# Reading an antibody interface with YwlE_1

The starting design is an antibody Fv that sits against YwlE_1, a protein from Alphaproteobacteria, using both chains and mostly charged side chains. Every structure here is a prediction, and each verdict on binding is computed from those structures, not measured.

Target sequence: MRVLFVCTANKLRSPTAEDLFKDFGGLDVLSAGTDTEAPRPLTKELVASADLIFAMEAHHRERIRKKYKQRPADNRIITLHIPDEYERDDPELVALLKARAEPRLHDLCATG

Starting design: VH: QVQLVQSGAEVKKPGSSVKVSCKASGGTFREHLISWVRQAPGQGLEWMGGIIAGRGRINYAQKFQGRVTITADESTSTAYMELSSLRSEDTAVYYCARGDRPDSYDGDYGVWGQGTMVTVSS VL: QSVLTQPPSVSGAPGQRVTISCTGGNSLINPNSDVHWYQQLPGAAPKLLIYGNNKRLSGVPDRFSGSQSGTSASLAITGLQADDEADYYCQSFQRRRREIFFGGGTQLTVL

Folding the sequences together gives this model.
């Protein structure tokens, strides 16, 4: 099972999430950015291979839904509503990720 | 080619307000940061604030909070900056600038308007 | 006083190399920040040269380069030409304040 975290630059929010959850329940956890110059740019292959996508903001989810035909169902592309206000590994960012993403990861592992 | 065209020069009295427009053409508007940057004669660049029209969030420089209002109209691809309670030290060239990366607030301003001279004379 | 500190002026002879520093606190310049550099010729709007610390905008000569280390960023210009005489600004974004800062600017004189 692959989980993909998406923000714009792939430097702060989504890599923090990848590091935080990389050993969660034997899931394959990755992060990507909508910016074409991100360390890992979002691609059709990444989107198509994901079983669950966490978008940091609604416009990331909108971008995925508009640009990629082969993607998870809409209820598997979840907006976390985490704005671009946090540095890498900020404790407040970590707390938000645990509160908003972790329950969905438990649900994913429970069905598998 | 994205272009930013600003409204013309203005002469204002102290205590009044000015509203400068910035019309974008030749590219996408709603996803890009449009910011306002001013430069007093012989001085450096001073960021005032910015907006991504399609996202609704507006960031203001702390120095201008309460005096500046930044808005955007997606239907006309136009951003606006209004500065109130003008003083002589607000005399400057006011630029709008567009961030090259969509959905980014970090300000890689690859496109600039021509500038609007605002003179506040007492 | 700018929170991003640049030298007020630098000079060099044609063909030489100069560097312009930009120093800020960790909240503005750190390993995960992006510093951008602008050239402003007399009477003109600023022009983006370097973005994301070290990436040249299309059309910018490779004699312009940027780097970042610790809480400092640097613009290097090699092979100085008379047309490089301009003001140069660094710029970064502070996320906690949701605020963009420009450096104070550096006047480059080509002697």
């Amino acid at each position: 099972m692959r989980v993909l975290f998406v923000c714009t630059a792939n430097k702060l929010r989504s890599p923090t999430a990848e590091d935080l959850f990389k050993d969660f329940g034997g899931l394959d956890v990755l992060s990507a950015g909508t910016d074409t110059e991100a360390p890992r740019p979002l691609t059709k292959e990444l989107v198509a291979s994901a079983d669950l996508i966490f978008a940091m903001e609604a416009h990331h989810r909108e971008r995925i839904r508009k640009k990629y035909k082969q993607r998870p169902a809409d209820n598997r592309i979840i907006t976390l509503h985490i704005p671009d206000e946090y540095e890498r590994d900020d404790p407040e960012l970590v707390a938000l990720l645990k509160a908003r993403a972790e329950p969905r990861l438990h649900d994913l592992c429970a069905t598998g | 080619q994205v272009q930013l065209v600003q409204s013309g020069a203005e002469v204002k009295k102290p205590g009044s307000s000015v509203k400068v427009s910035c019309k974008a053409s030749g590219g996408t508007f709603r996803e890009h940061l449009i910011s306002w940057v001013r430069q007093a004669p012989g001085q450096g660049l001073e960021w005032m604030g910015g907006i991504i029209a399609g996202r609704g969030r507006i960031n203001y420089a702390q120095k201008f909070q309460g005096r500046v209002t930044i808005t955007a109209d997606e239907s006309t691809s136009t951003a606006y900056m209004e500065l109130s309670s003008l003083r002589s030290e607000d005399t400057a060239v006011y630029y709008c600038a567009r961030g090259d990366r969509p959905d980014s607030y970090d300000g890689d301003y690859g496109v600039w308007g021509q500038g609007t001279m605002v003179t506040v004379s007492s | 006083q700018s929170v991003l500190t640049q030298p007020p002026s630098v000079s060099g002879a044609p063909g030489q190399r100069v560097t312009i520093s930009c120093t800020g606190g960790n909240s503005l310049i750190n390993p995960n920040s992006d510093v951008h550099w602008y050239q402003q010729l007399p009477g003109a709007a600023p022009k983006l040269l370097i973005y994301g610390n070290n990436k040249r905008l299309s059309g910018v000569p490779d004699r312009f380069s940027g780097s970042q280390s610790g809480t400092s960023a640097s613009l290097a210009i090699t092979g100085l030409q008379a047309d490089d005489e301009a003001d140069y600004y660094c710029q970064s974004f502070q996320r906690r304040r949701r605020e963009i800062f420009f450096g104070g600017g550096t006047q480059l004189t080509v002697l």

H: and L: mark the binder's heavy and light chains, and residues without a prefix belong to the target. Numbering runs sequentially along each chain.

On the heavy chain, H:R55 and H:D103 rest against target H59, while H:R101 forms a salt bridge with D35. On the light chain, L:D34 pairs with target K11, L:K55 with E37, L:R95 with D84 and L:R98 with E85. L:Y51 hydrogen-bonds to E37, and L:N32 and L:R95 lie against target L12. This is the first baseline, the running best from which each new design is made.

## H:R55→Q, L:D34→N and L:Y51→S

What happens with neutral, polar replacements at these positions?

Predicted binding is about the same, and the baseline stays. H:Q55 remains against target H59 and adds a hydrogen bond to it. L:N34 only grazes K11, losing the salt bridge, and L:S51 no longer reaches E37. The gain and the losses may offset one another.

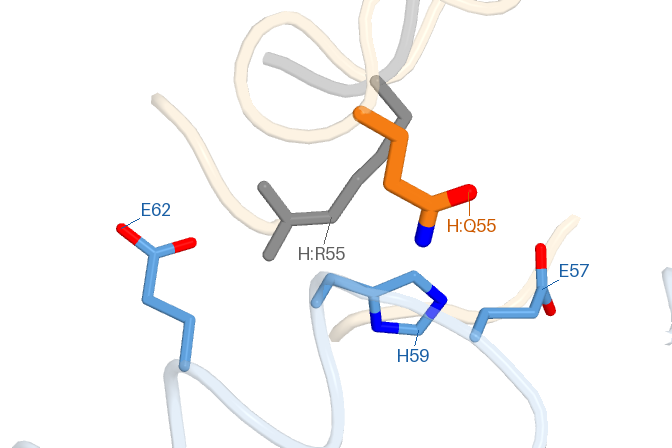
H:R55→Q near target E57, H59 and E62, with the old side chain gray, the new one orange and the target's residues blue. In every panel, a dashed line is a polar contact in that particular model; the description keeps to bonds found in a majority of the models.

## H:R55→L

How does leucine compare with arginine at this CDR-H2 position?

It gives a better predicted binder, which becomes the baseline. Both side chains lie against H59 in a target helix, so the contacts alone do not explain the gain. A compact, uncharged surface may suit the histidine ring better.

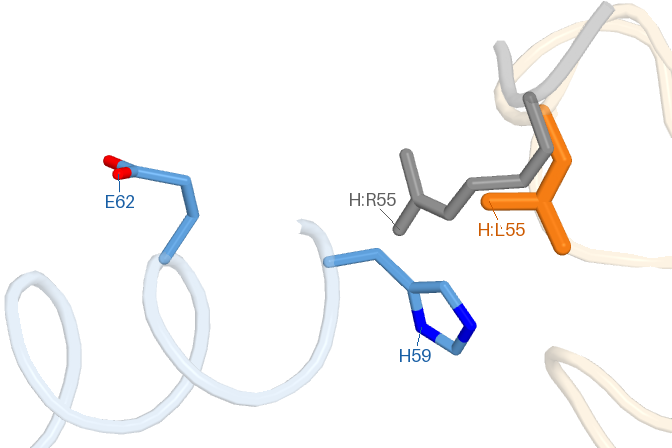
H:R55→L beside target H59 and E62.

## H:L55→I, H:D103→T, L:D34→E and L:R98→K

What comes of these mostly conservative mutations?

The design is a far poorer predicted binder and cannot be placed reliably on the target. In the baseline, H:L55 and H:D103 meet target H59, and salt bridges join H:D103 to R63, L:D34 to K11 and L:R98 to E85. Threonine removes a charge and the others alter shape or reach, but no single cause is isolated.

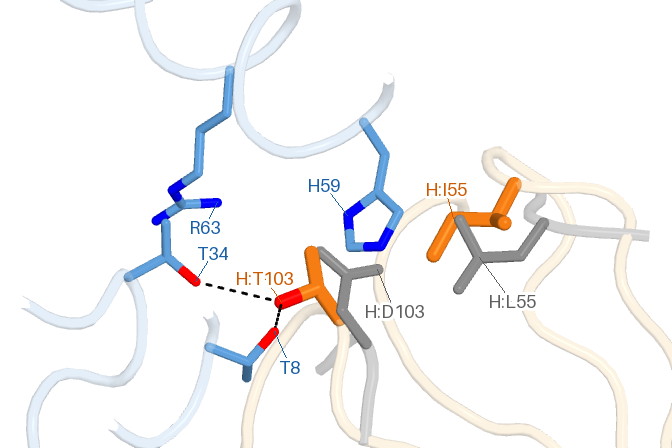
H:D103→T and H:L55→I with target T8, T34, H59 and R63.

## H:R57→N, H:R101→D and H:D103→T

How does the design fare with these charge changes in CDR-H2 and CDR-H3?

A much poorer predicted binder results, with no dependable pose. The baseline pairs H:R57 with E85, H:R101 with D35 and E37, and H:D103 with R63. The mutations remove those complementary charges, and H:D101 could repel the target's acids, though the individual effects cannot be separated.

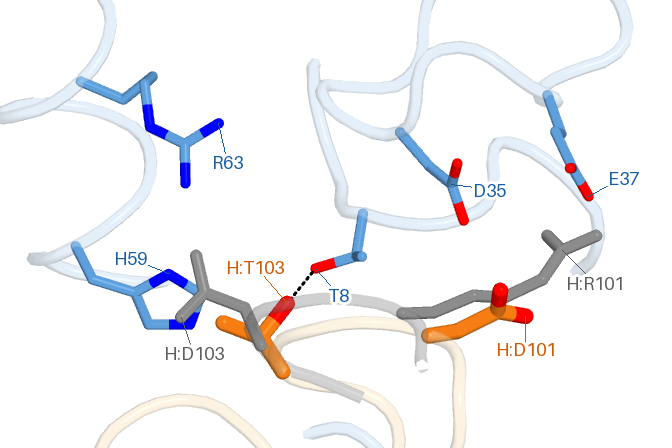
H:D103→T and H:R101→D with target T8, D35, E37, H59 and R63.

## L:K55→F

What if phenylalanine replaces this CDR-L2 lysine?

This mutation alone makes a far poorer predicted binder, whose placement is uncertain. L:K55 forms a salt bridge with E37 in the baseline. A nonpolar ring cannot do that, which suggests that this acidic loop favors a positive partner.

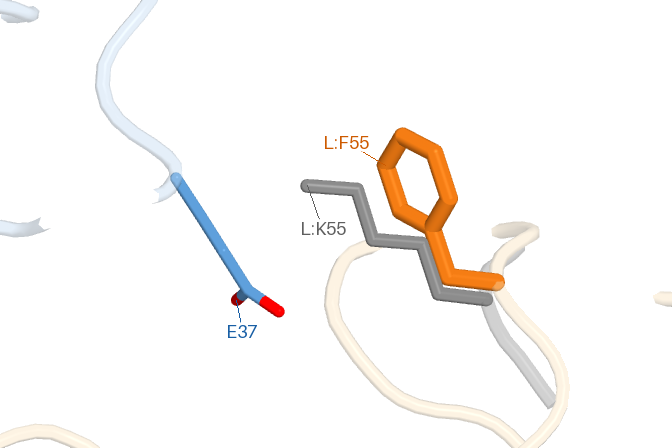
L:K55→F beside target E37.

## H:L55→E

What does glutamate do in place of the CDR-H2 leucine?

The design is a poorer predicted binder, so leucine stays. H:E55 keeps the contact with target H59 and adds a hydrogen bond, but it brings a negative charge close to E57. Repulsion plausibly outweighs the new bond.

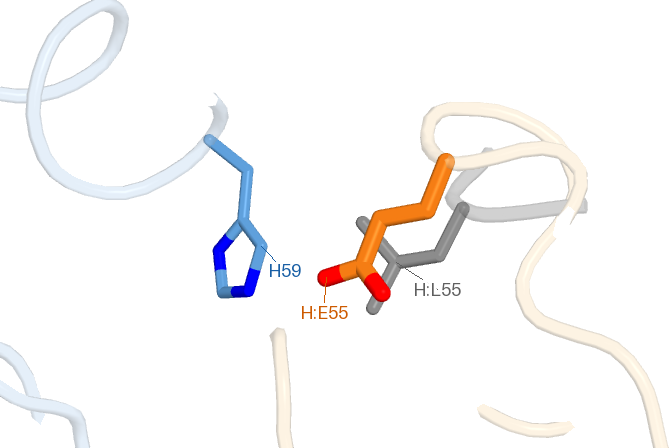
H:L55→E beside target H59.

## L:R96→I

How does isoleucine compare with arginine here in CDR-L3?

It yields a much poorer predicted binder, without a trustworthy pose. In the baseline, L:R96 leans on Y86 and forms salt bridges with D90 and E92. Isoleucine offers nonpolar surface but lacks the reach and charge that those acids probably require.

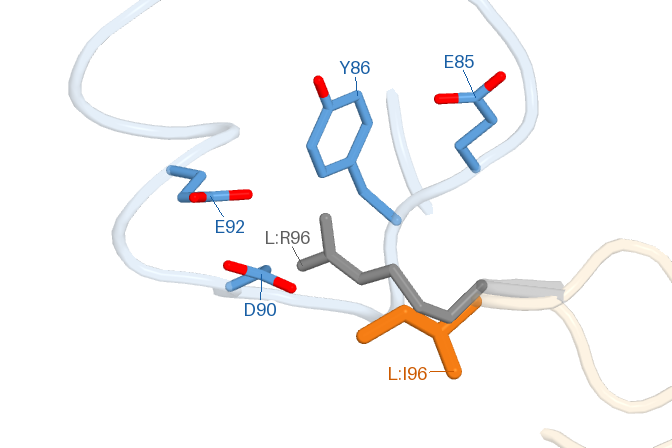
L:R96→I with target E85, Y86, D90 and E92.

## L:S27→T, L:N32→Q and L:R95→K

What follows when each of these residues gives way to a close chemical relative?

The result is a far poorer predicted binder, too uncertainly positioned to show new contacts. In the baseline, L:S27 brushes E87 and L:N32 meets target L12, while L:R95 lies along L12, D84 and E85 and pairs with D84. Lysine may not reproduce arginine's broad contact, but either CDR-L1 mutation could also be responsible.

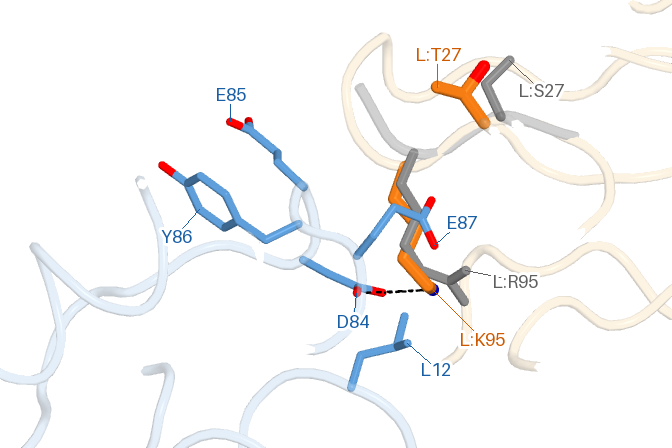
L:R95→K and L:S27→T with target L12, D84, E85, Y86 and E87.

## L:D34→P

What is the effect of proline at this CDR-L1 position?

The design becomes a much poorer predicted binder, and no reliable complex emerges. Proline cannot keep the aspartate's salt bridge with K11. It also restricts the backbone, so lost charge, a distorted loop or both could explain the drop.

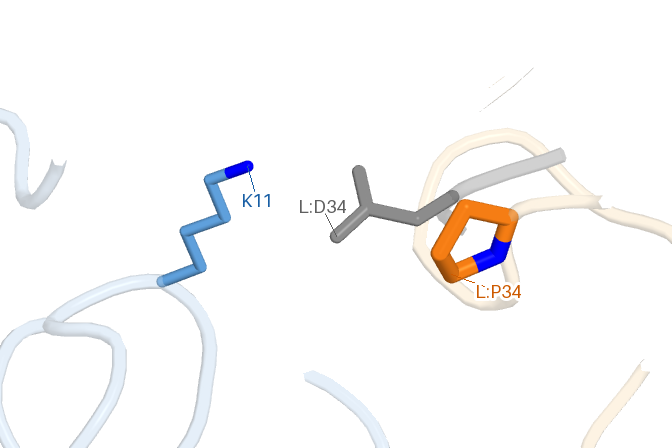
L:D34→P beside target K11.

## H:L55→E, L:D34→K and L:R96→H

How do these charge changes across both chains play out?

Together they give a far poorer predicted binder with an unresolved pose. The baseline's H:L55 touches target H59, L:D34 pairs with K11, and L:R96 pairs with D90 and E92. H:E55 is already unfavorable alone. In addition, L:K34 would face a like charge, and the mostly neutral L:H96 probably cannot sustain the salt bridges.

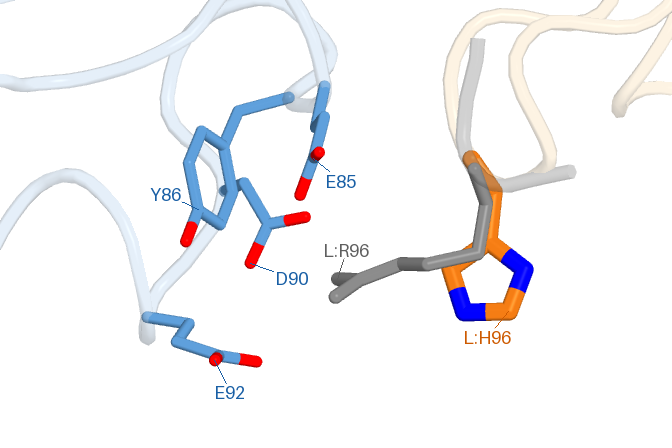
L:R96→H, laid onto the baseline's pose, with target E85, Y86, D90 and E92.

## H:D103→E, L:N30→R and L:N32→Y

What do these larger side chains in CDR-H3 and CDR-L1 do?

They leave predicted binding essentially unchanged and are not carried forward. H:E103 stays against target H59 and hydrogen-bonds to it, but loses the salt bridge with R63. L:R30 turns a glancing contact with E87 into a fuller one, and L:Y32 reaches R88 as well as target L12. These changes may balance out.

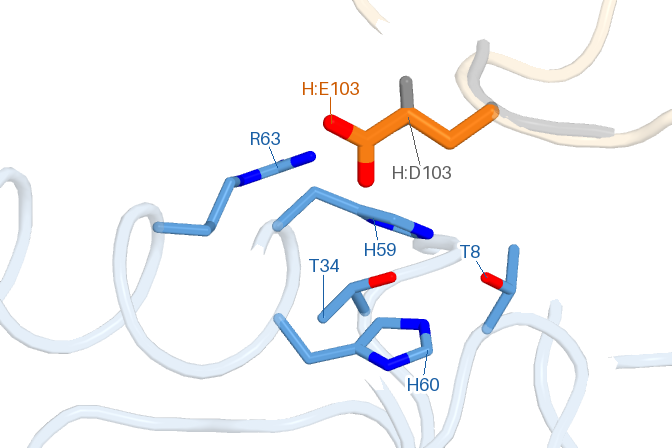
H:D103→E with target T8, T34, H59, H60 and R63.

## H:L55→R, H:D103→Q and L:R98→F

What if the original CDR-H2 arginine returns alongside glutamine and phenylalanine?

This combination is a much poorer predicted binder, with no convincing placement. It gives up the favored leucine at target H59 and removes the charges that pair H:D103 with R63 and L:R98 with E85. Each loss may contribute.

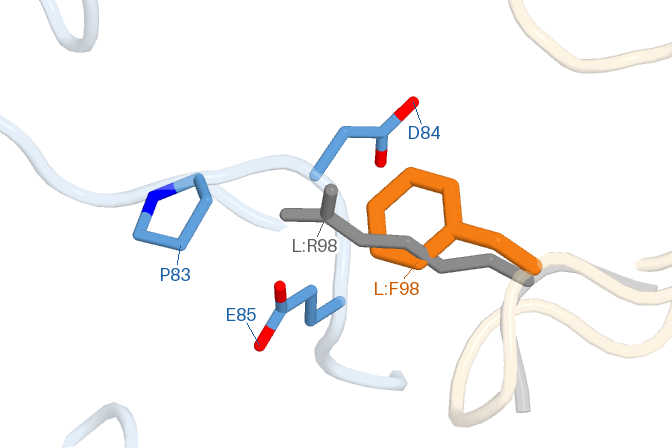
L:R98→F with target P83, D84 and E85.

## L:S27→N, L:N32→F and L:Y51→R

How do these CDR-L1 and framework mutations fare together?

They make a better predicted binder, and all enter the baseline. L:F32 keeps the contact with target L12 and extends to R88, while L:N27, like the serine, only skims E87. L:R51 replaces tyrosine's hydrogen bond to E37 with a salt bridge, and L:K55 loses its own bridge to that acid. The aromatic contact or the new pairing may drive the gain, but neither is tested alone.

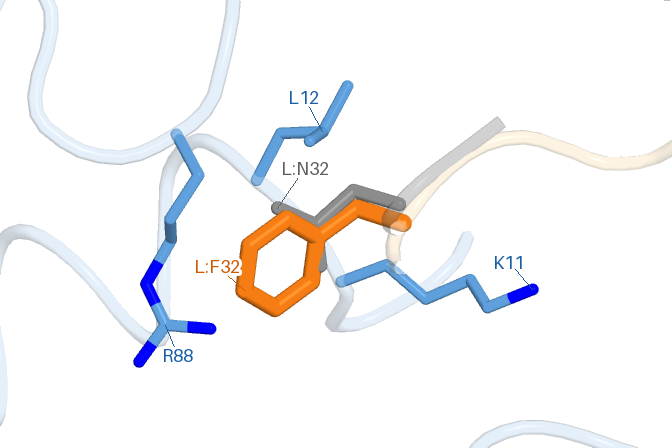
L:N32→F with target K11, L12 and R88.

## H:Y105→S, L:L28→N, L:R96→K and L:R98→K

What happens when lysines in CDR-L3 accompany small polar residues in CDR-H3 and CDR-L1?

The design is a better predicted binder and takes over as the baseline. L:K96 keeps the salt bridge with E92 but not D90, and L:K98 still lies against E85 and pairs with it. Positions H:105 and L:28 have no persistent target contact before or after. The contacts do not explain this gain.

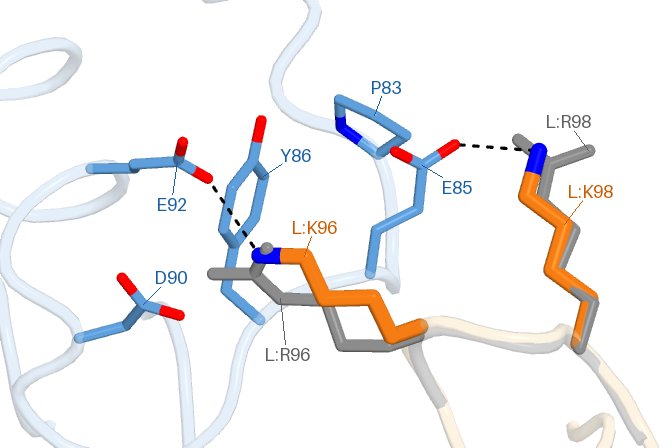
L:R96→K and L:R98→K with target P83, E85, Y86, D90 and E92.

## What YwlE_1 wants from a binder

The best design carries H:R55→L, H:Y105→S, L:S27→N, L:L28→N, L:N32→F, L:Y51→R, L:R96→K and L:R98→K. It is a far better predicted binder than the start, although its interface is modelled with only moderate confidence.

Final design: VH: QVQLVQSGAEVKKPGSSVKVSCKASGGTFREHLISWVRQAPGQGLEWMGGIIAGLGRINYAQKFQGRVTITADESTSTAYMELSSLRSEDTAVYYCARGDRPDSSDGDYGVWGQGTMVTVSS VL: QSVLTQPPSVSGAPGQRVTISCTGGNNNINPFSDVHWYQQLPGAAPKLLIRGNNKRLSGVPDRFSGSQSGTSASLAITGLQADDEADYYCQSFQRKRKEIFFGGGTQLTVL

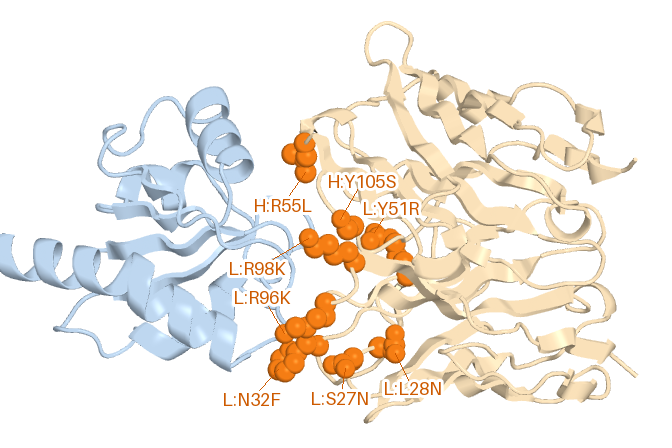
The whole final complex, with the target pale blue, the binder pale orange and side chains that differ from the start as orange spheres.

The predictions favor positive side chains facing this largely acidic site. H:R101 serves D35 and E37, L:R51 also meets E37, and H:R57 now pairs with E57. In CDR-L3, L:R95, L:K98 and L:K96 engage D84, E85 and E92, respectively. Lysine is acceptable at L:96 and L:98, whereas arginine remains the safer choice at L:95.

Opposite the target's basic residues, the predictions favor aspartate: L:D34 for K11 and, less certainly, H:D103 for R63. They also favor leucine at H:55 against target H59, and possibly phenylalanine at L:32 against target L12 and R88.

They argue against an acid at H:55 near E57, proline at L:34, and nonpolar replacements for the partners of E37, D90 and E92. Even conservative mutations deserve caution, since several together can sharply reduce predicted binding.